Mutating a minibinder against a DUF1311 domain-containing protein

The target is a DUF1311 domain-containing protein from Aliiroseovarius sp.

Target sequence: MRIFLVVPFVFLTALPAHAQELVFSMRATDACIGDAAPGGEAACVGRSAEQCMIDSEGGGSNLGASLCYRKESEAWDARLNAWYREALREAREADADMEGMSFTPPSQEEALRRMQRAWIAFRDAKCEHVASLYQGGTGAGPASAECQMYETGVQAIYLRRLLNEEY

Starting binder: DSEEKLQIEIIKSEISALLNKIFQKVFVEQDDEEEREKEEEQYEKLYKKYKKYSAEGNLEKLKELFEEAKEVLAKLNKQ

A model of the two together, with the target as the first chain:
């Protein structure tokens, strides 16, 4: 006797043309930084991603969390790049001011670029290691995205502090 | 319309990711000063286009920019 169980298929292959839209802004992170004691700004990284997860439909899922982390990470990338370019300009000017001196100090530009190269390599390796701890589980994506967001935000804050200080 | 607005946001995010990779290749990784100066100028032109077309919501120009950025990154990766 053959029993055929007919399970109704919900047609999931026709996803709506509209991808899930995230509700994201940097406001929560920036408000936290504005209230932070000096040197405490790094603890604020991720506040906007957390708010994104609260405000967005499906934001608490692994996919939603991953996307929210990536949104804040992209904001930190933009800031990091802008502040790094400013730091480069200042380093080049400082090196140029030393031309024709009786000695040649270490290049500020070369040191900045070497630091940033090492930082990119470290961040990527660290976040790859973090993802590997999930052994291919569905938590690997959000964990890697959170790692990328945190490391990028901390480095951006460092570069901003560098620009605000005299040496 | 809402579909076009979504397409604009998606492509802006994809261009932003490409520009970030180009930035790292040019400003961080390129050691040859003469090549770096040329590449920095090229990046600045791409970034200005990105800001302009994003502000205008010009989907057609954003699609052109996406392809241009992909070609630039591909050339940088061959070095």
């Amino acid at each position: 006797m053959r029993i055929f169980l007919v399970v109704p298929f919900v047609f999931l292959t026709a996803l709506p043309a509209h991808a899930q839209e995230l509700v994201f802004s940097m406001r929560a992170t920036d408000a936290c930084i504005g209230d932070a004691a000096p040197g405490g700004e790094a603890a604020c990284v991720g506040r906007s991603a957390e708010q994104c997860m609260i405000d967005s439909e499906g934001g608490g899922s692994n996919l939603g969390a991953s996307l929210c982390y990536r949104k804040e990470s992209e904001a930190w990338d933009a800031r990091l790049n802008a502040w790094y370019r400013e730091a480069l300009r200042e380093a080049r000017e400082a090196d140029a001011d030393m031309e024709g001196m009786s000695f040649t100090p270490p290049s500020q530009e070369e040191a900045l670029r070497r630091m940033q190269r090492a930082w990119i390599a470290f961040r990527d390796a660290k976040c790859e290691h973090v993802a590997s701890l999930y052994q291919g589980g569905t938590g690997a994506g959000p964990a890697s995205a959170e790692c990328q967001m945190y490391e990028t935000g901390v480095q951006a804050i460092y570069l901003r502090r560098l620009l605000n200080e005299e040496y | 319309d809402s579909e076009e607005k979504l397409q604009i946001e998606i492509i802006k995010s994809e261009i932003s990711a490409l520009l970030n990779k180009i930035f790292q290749k040019v400003f961080v990784e390129q050691d040859d000063e003469e090549e770096r100066e040329k590449e920095e100028e090229q990046y600045e032109k791409l970034y200005k286009k990105y800001k302009k077309y994003s502000a205008e919501g010009n989907l057609e120009k954003l699609k052109e920019l996406f392809e241009e950025a992909k070609e630039v990154l591909a050339k940088l990766n061959k070095q």

All structures here are computed rather than measured, so read every effect on binding as a prediction.

Q: In the binder's first helix, Phe23 rests against target Asn81, Tyr84 and Arg85. What does p.Phe23Tyr do?

A: Predicted binding is unchanged, so the starting design remains the parent sequence, the best so far and the basis for the next variant. Tyr23 keeps only Asn81 as a partner but hydrogen-bonds to its backbone, which may offset the lost contacts.

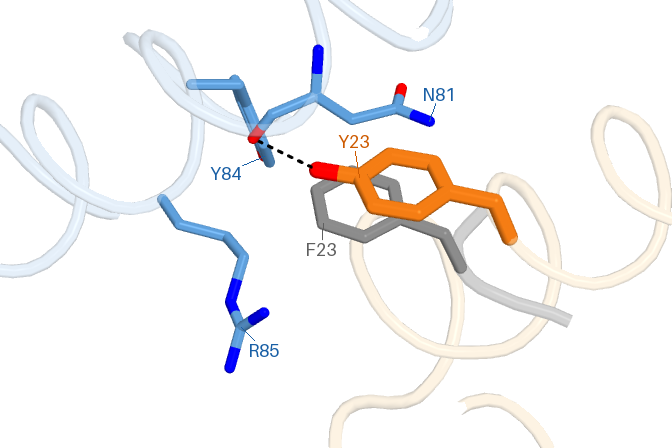
Binder p.Phe23Tyr beside target Asn81, Tyr84 and Arg85, with the old side chain gray, the new one orange and target residues blue. Only one of the repeated predictions is pictured each time, with dashes for its possible hydrogen bonds; a bond that most other predictions lack is treated as absent in the text.

Q: One turn along, binder Phe27 lies against target Arg85 and Leu88, and its backbone hydrogen-bonds to Arg113. How does p.Phe27Ile fare?

A: It is predicted to be tolerated, and the parent stays. The binder shifts, and Ile27 meets target Tyr84 while keeping the backbone bond. An aromatic ring seems dispensable here.

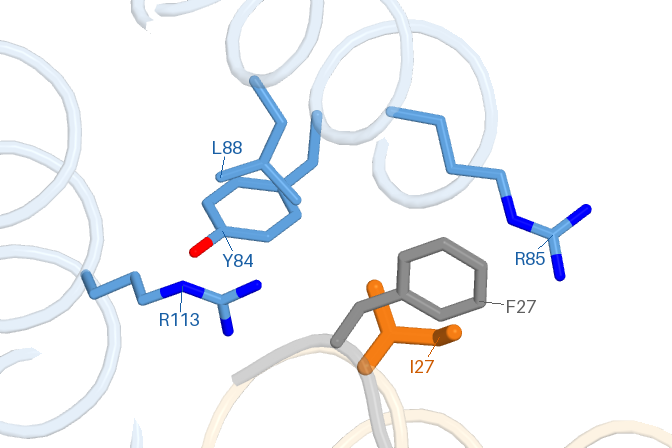
Binder p.Phe27Ile with target Tyr84, Arg85, Leu88 and Arg113.

Q: Binder Ser2, at the start of the first helix, has no lasting contact with the target. Does p.Ser2Gly matter?

A: The variant ranks level with the parent and is not kept. Gly2 only grazes target Gln20, so this position probably contributes little.

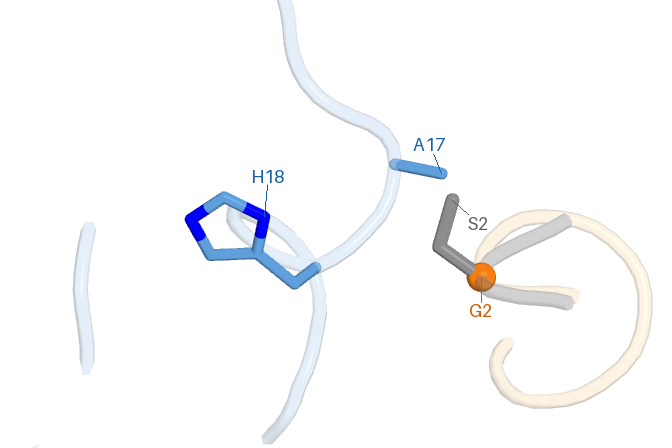
Binder p.Ser2Gly near target Ala17 and His18, with the old binder overlaid on the new pose.

Q: Binder Glu3 has no regular partner on the target, while Asp31, in the loop between the helices, forms salt bridges with target Arg113 and Arg117. What follows from p.Glu3Tyr + p.Asp31Leu?

A: The pair is predicted to be damaging and is dropped. The complex is too uncertain to read new contacts from. Leucine cannot pair with arginines as aspartate does, a plausible cause, though Tyr3 may share the blame.

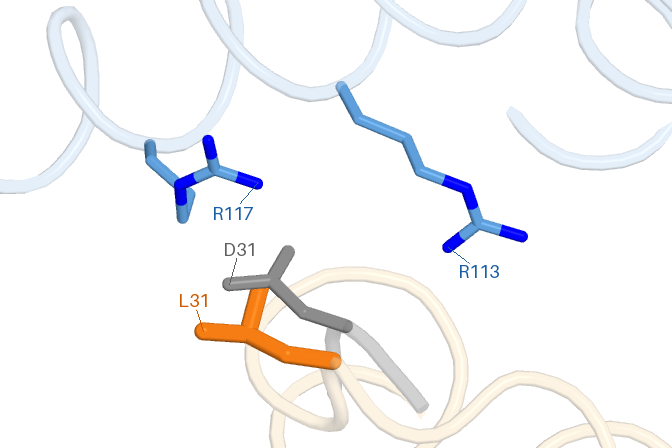
Binder p.Asp31Leu with target Arg113 and Arg117.

Q: What if p.Phe23Ala removes the binder ring that lies against target Asn81, Tyr84 and Arg85?

A: Predicted binding holds steady, and the parent stays. Ala23 reaches only Asn81, but binder Phe27 now meets target Tyr84 and binder Tyr43 meets target Arg85. These neighbors may cover for the missing ring.

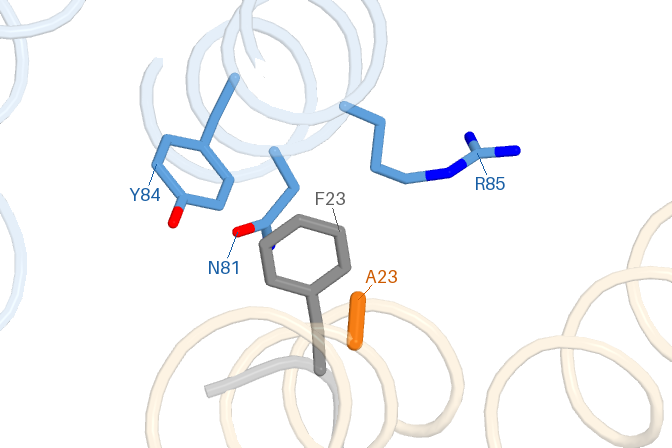
Binder p.Phe23Ala with target Asn81, Tyr84 and Arg85.

Q: From the second helix, binder Glu44 makes a salt bridge with target Arg85. What happens when p.Glu44Gln removes the charge?

A: The mutation is predicted to be tolerated, though it is not adopted. Gln44 merely brushes Arg85, suggesting that this bridge is worth little. Ion pairs often are, when water can solvate both partners instead.

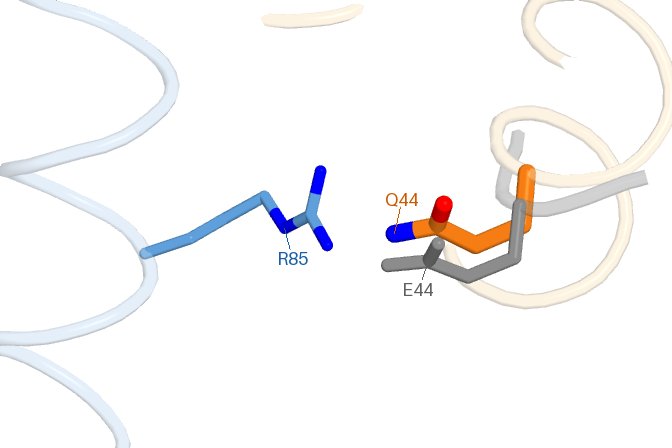
Binder p.Glu44Gln with target Arg85.

Q: In the same helix, binder Arg36 pairs with target Glu109 but also lies against Arg113 and near Arg92, both positive like itself. Binder Glu40 pairs with that Arg92. What is the effect of p.Arg36Leu + p.Glu40Asn?

A: The variant ranks about the same, leaving the parent in place. Both new residues make only glancing contact, while binder Lys5 gains a salt bridge with target Glu21. Lost attraction and relieved repulsion may roughly cancel.

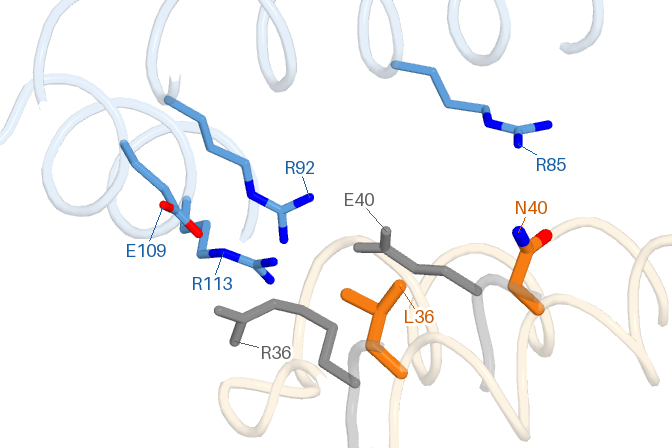
Binder p.Arg36Leu + p.Glu40Asn with target Arg85, Arg92, Glu109 and Arg113.

Q: Binder Val28, at the end of the first helix, nestles among target Tyr84, Gln116, Arg117 and Ile120, with a backbone hydrogen bond to Arg117. Binder Phe23 lies along target Asn81, Tyr84 and Arg85. How does p.Phe23Leu + p.Val28Phe compare?

A: This is a far poorer predicted binder, with no reliable placement on the target, and it is discarded. Since position 23 has accepted both tyrosine and alanine, suspicion falls on Phe28, whose ring may not fit the space valine fills. The pair cannot prove it.

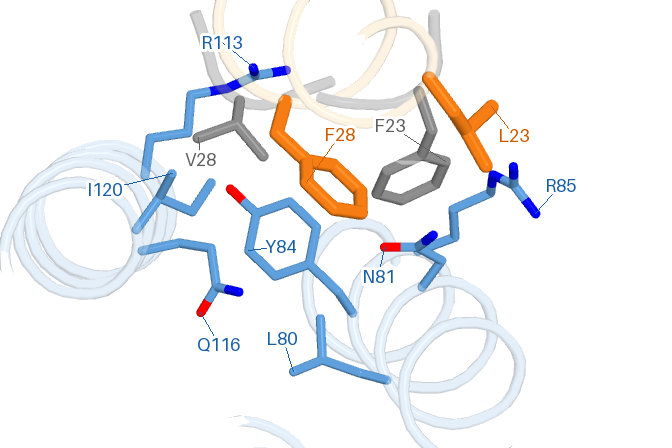
Binder p.Phe23Leu + p.Val28Phe with target Leu80, Asn81, Tyr84, Arg85, Arg113, Gln116 and Ile120.

Q: Binder Ser54, late in the second helix, makes no consistent contact with the target. What does p.Ser54Lys do?

A: It is predicted to be advantageous, and the variant becomes the parent sequence. Lys54 has no consistent partner in this model either, so the contacts do not explain the gain. Lysine favors helices more than serine does, which might help.

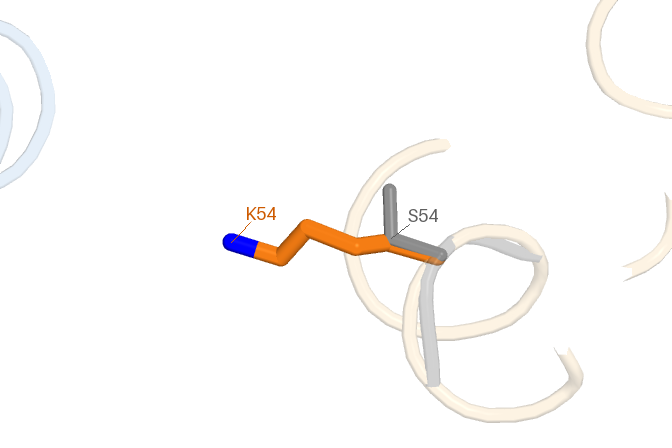
Binder p.Ser54Lys, with the old binder overlaid on the new pose and no target residue close enough to draw.

Q: With Lys54 in place, binder Phe23 still contacts target Asn81, Tyr84 and Arg85. How does p.Phe23Tyr do on this background?

A: Again predicted binding is unchanged, and the mutation is left behind. Tyr23 bonds to the Asn81 backbone and this time retains Tyr84. Binder Arg36 and Glu40 lose their salt bridges, as they did before, perhaps offsetting the new bond.

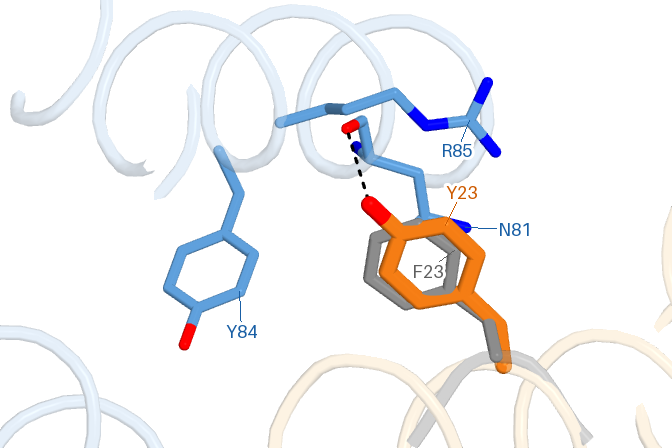
Binder p.Phe23Tyr on the Lys54 background, with target Asn81, Tyr84 and Arg85.

Q: Binder Val28 sits among target Tyr84, Gln116, Arg117 and Ile120, its backbone now bonded to both Arg113 and Arg117, and binder Glu44 pairs with target Arg85. What comes of p.Val28Phe + p.Glu44Gln?

A: Predicted binding is sharply reduced, the pose cannot be trusted, and the parent stays. Gln44 alone was tolerated in the earlier parent, and both variants carrying Phe28 fare badly. Crowding at position 28 is the likeliest explanation.

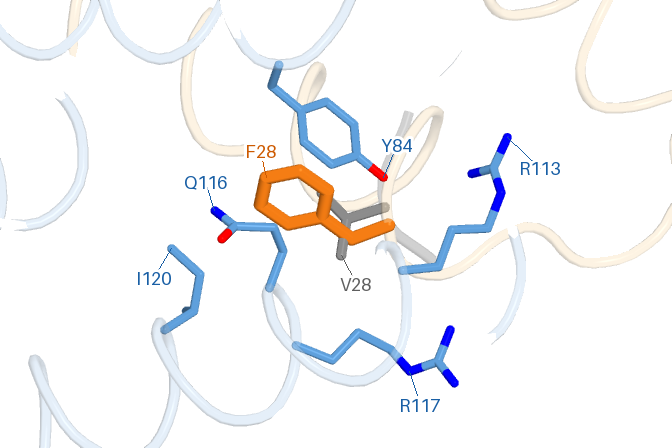
Binder p.Val28Phe with target Tyr84, Arg113, Gln116, Arg117 and Ile120.

Q: Binder Asp31 bridges target Arg113 and Arg117, while binder Tyr43, in the second helix, just grazes target Asn81. How does p.Asp31Ala + p.Tyr43Arg rank?

A: It ranks worse and is set aside. Ala31 loses touch with the target, binder Val28 loses its backbone bond to Arg117, and Arg43 puts positive charge beside target Arg85. Either mutation could be responsible, since one removes attraction and the other adds repulsion.

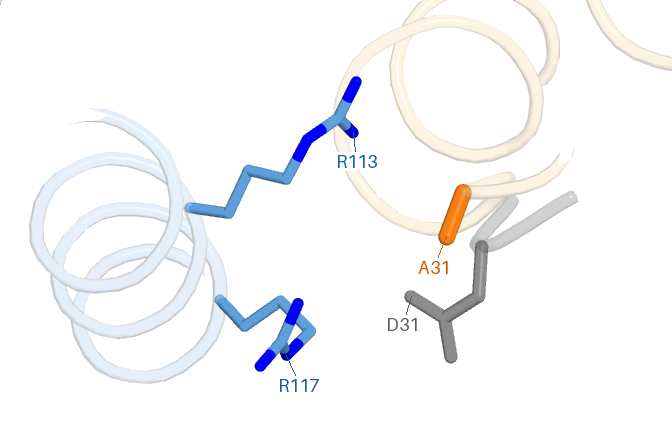
Binder p.Asp31Ala with target Arg113 and Arg117.

Q: What if p.Phe23Asn places a small amide where the binder's ring meets target Asn81, Tyr84 and Arg85?

A: The mutation is predicted to diminish binding and is not kept. The binder shifts, and Asn23 contacts only Asn81. Lost bulk cannot be the whole reason, because alanine was tolerated. Asparagine may cost more because it suits helices poorly and brings a polar group that finds no hydrogen bond on the target.

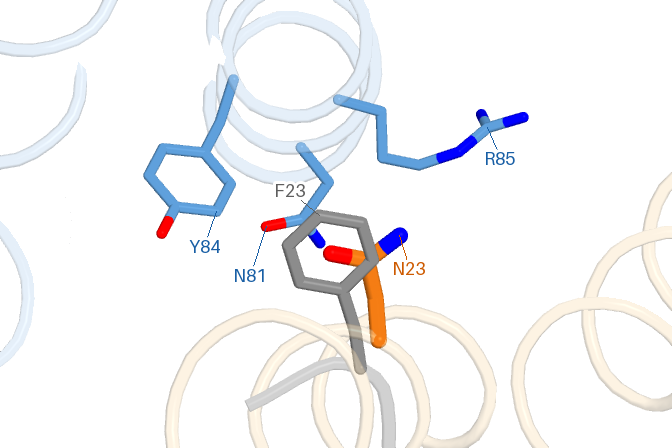
Binder p.Phe23Asn with target Asn81, Tyr84 and Arg85.

Q: Midway along the first helix, binder Ser13 lightly touches target Arg70 and Glu74 in the current parent. What does p.Ser13Asp bring?

A: It is predicted to be severely damaging, so Ser13 stays. Asp13 forms a salt bridge with target Lys71, but binder Glu9 loses its own bridge to that lysine and the pose moves. The new pair thus seems only to replace an old one, while adding an acid near Glu74 and a poor helix former.

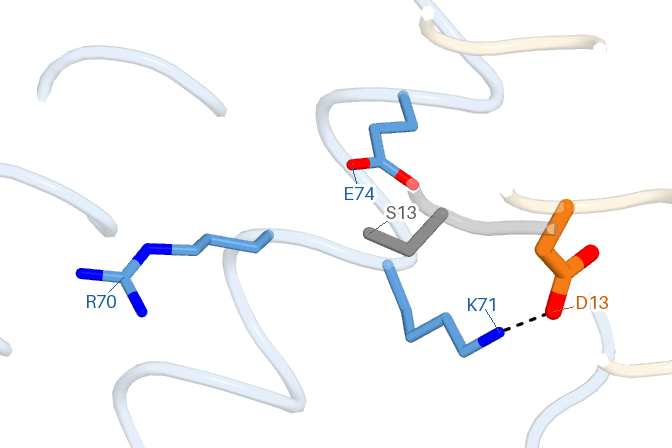
Binder p.Ser13Asp with target Arg70, Lys71 and Glu74.

Q: Binder Phe27 leans on target Arg85 and Leu88, without its backbone bond to Arg113 in this parent. How does p.Phe27Met fare?

A: Predicted binding is improved, and Met27 joins Lys54 in the parent sequence. Met27 gives up the ring's contacts but regains the backbone bond. Binder Glu40 switches from target Arg92 to Arg85, while binder Leu6 and Glu9 meet target Leu63 and Leu22. Isoleucine also made the backbone bond without a gain, so flexible methionine may instead help by letting the whole helix settle.

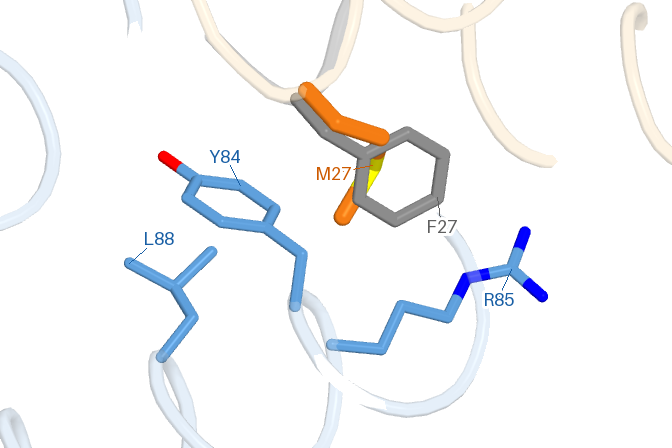
Binder p.Phe27Met with target Tyr84, Arg85 and Leu88.

Q: On the first helix, binder Ala17 has no stable target contact and binder Gln24 rests against target Ile120. What is the result of p.Ala17Met + p.Gln24Glu?

A: This is a much better predicted binder, and both mutations enter the parent sequence. Met17 reaches target Arg70, whose long side chain offers a partly nonpolar surface. Glu24 keeps the Ile120 contact and adds a salt bridge with target Arg123. Both plausibly help by adding to the existing fit, but neither is tested alone.

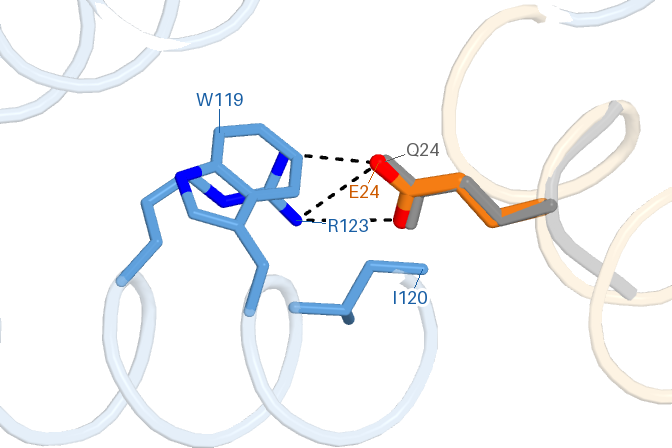
Binder p.Gln24Glu with target Trp119, Ile120 and Arg123.

Q: Binder Glu9 touches target Leu22 and pairs with Lys71, and binder Phe23 still meets target Asn81, Tyr84 and Arg85. What about p.Glu9Arg + p.Phe23Gln?

A: The variant ranks far worse, and the parent stands. Arg9 hydrogen-bonds to the backbone of target Ala19 and Gln20 and touches Glu21, Leu22 and Leu67, but the Lys71 bridge is gone. Gln23 bonds to Asn81 but leaves Tyr84 and Arg85. The new hydrogen bonds seem not to repay those losses, though the blame cannot be divided.

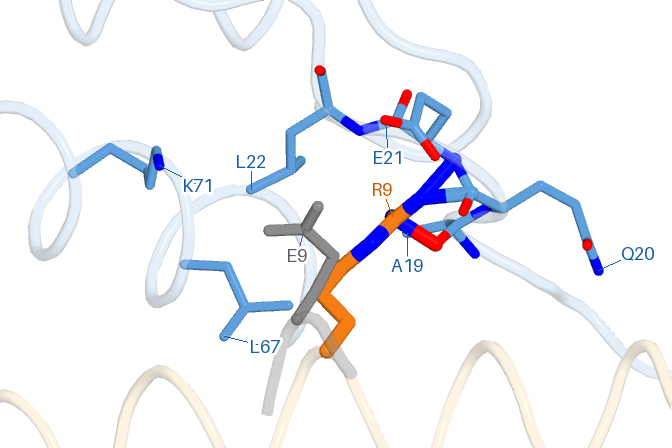
Binder p.Glu9Arg with target Ala19, Gln20, Glu21, Leu22, Leu67 and Lys71.

The best design overall carries p.Ala17Met + p.Gln24Glu + p.Phe27Met + p.Ser54Lys. It is a far better predicted binder than the start, and its interface is modeled with confidence. In this model, binder Lys54 does have a partner, forming a salt bridge with target Glu74.

Final binder: DSEEKLQIEIIKSEISMLLNKIFEKVMVEQDDEEEREKEEEQYEKLYKKYKKYKAEGNLEKLKELFEEAKEVLAKLNKQ

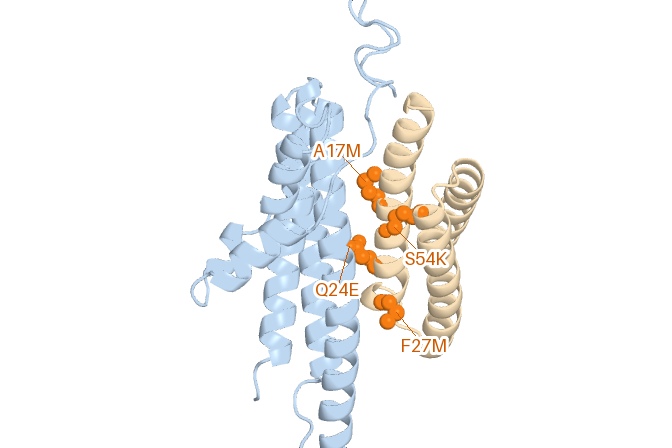
The whole final complex, with the target pale blue, the binder pale orange and the side chains that differ from the start as orange spheres.

The predictions favor a binder whose first helix carries most of the interface. They favor compact, nonpolar Val28 against target Tyr84, Gln116, Arg117 and Ile120, with the binder's backbone there bonding to Arg113 and Arg117. Acids suit the target's basic residues at binder Glu9 (Lys71), Glu24 (Arg123) and Asp31 (Arg117), although each was changed only alongside another mutation. Methionine is favored at binder position 27 and, together with Glu24, at 17, as is lysine at 54. Binder Asn20 hydrogen-bonds to target Asn81 in both the starting and final models but is untested.

There is latitude at binder position 23, which accepts phenylalanine, tyrosine or alanine, and the charges at 36, 40 and 44 appear dispensable. The predictions argue against aspartate at 13 and asparagine at 23 and, on the evidence of paired mutations, against a large ring at 28, losing the acid at 31, or arginine at 9 or 43 near the target's own positive charges.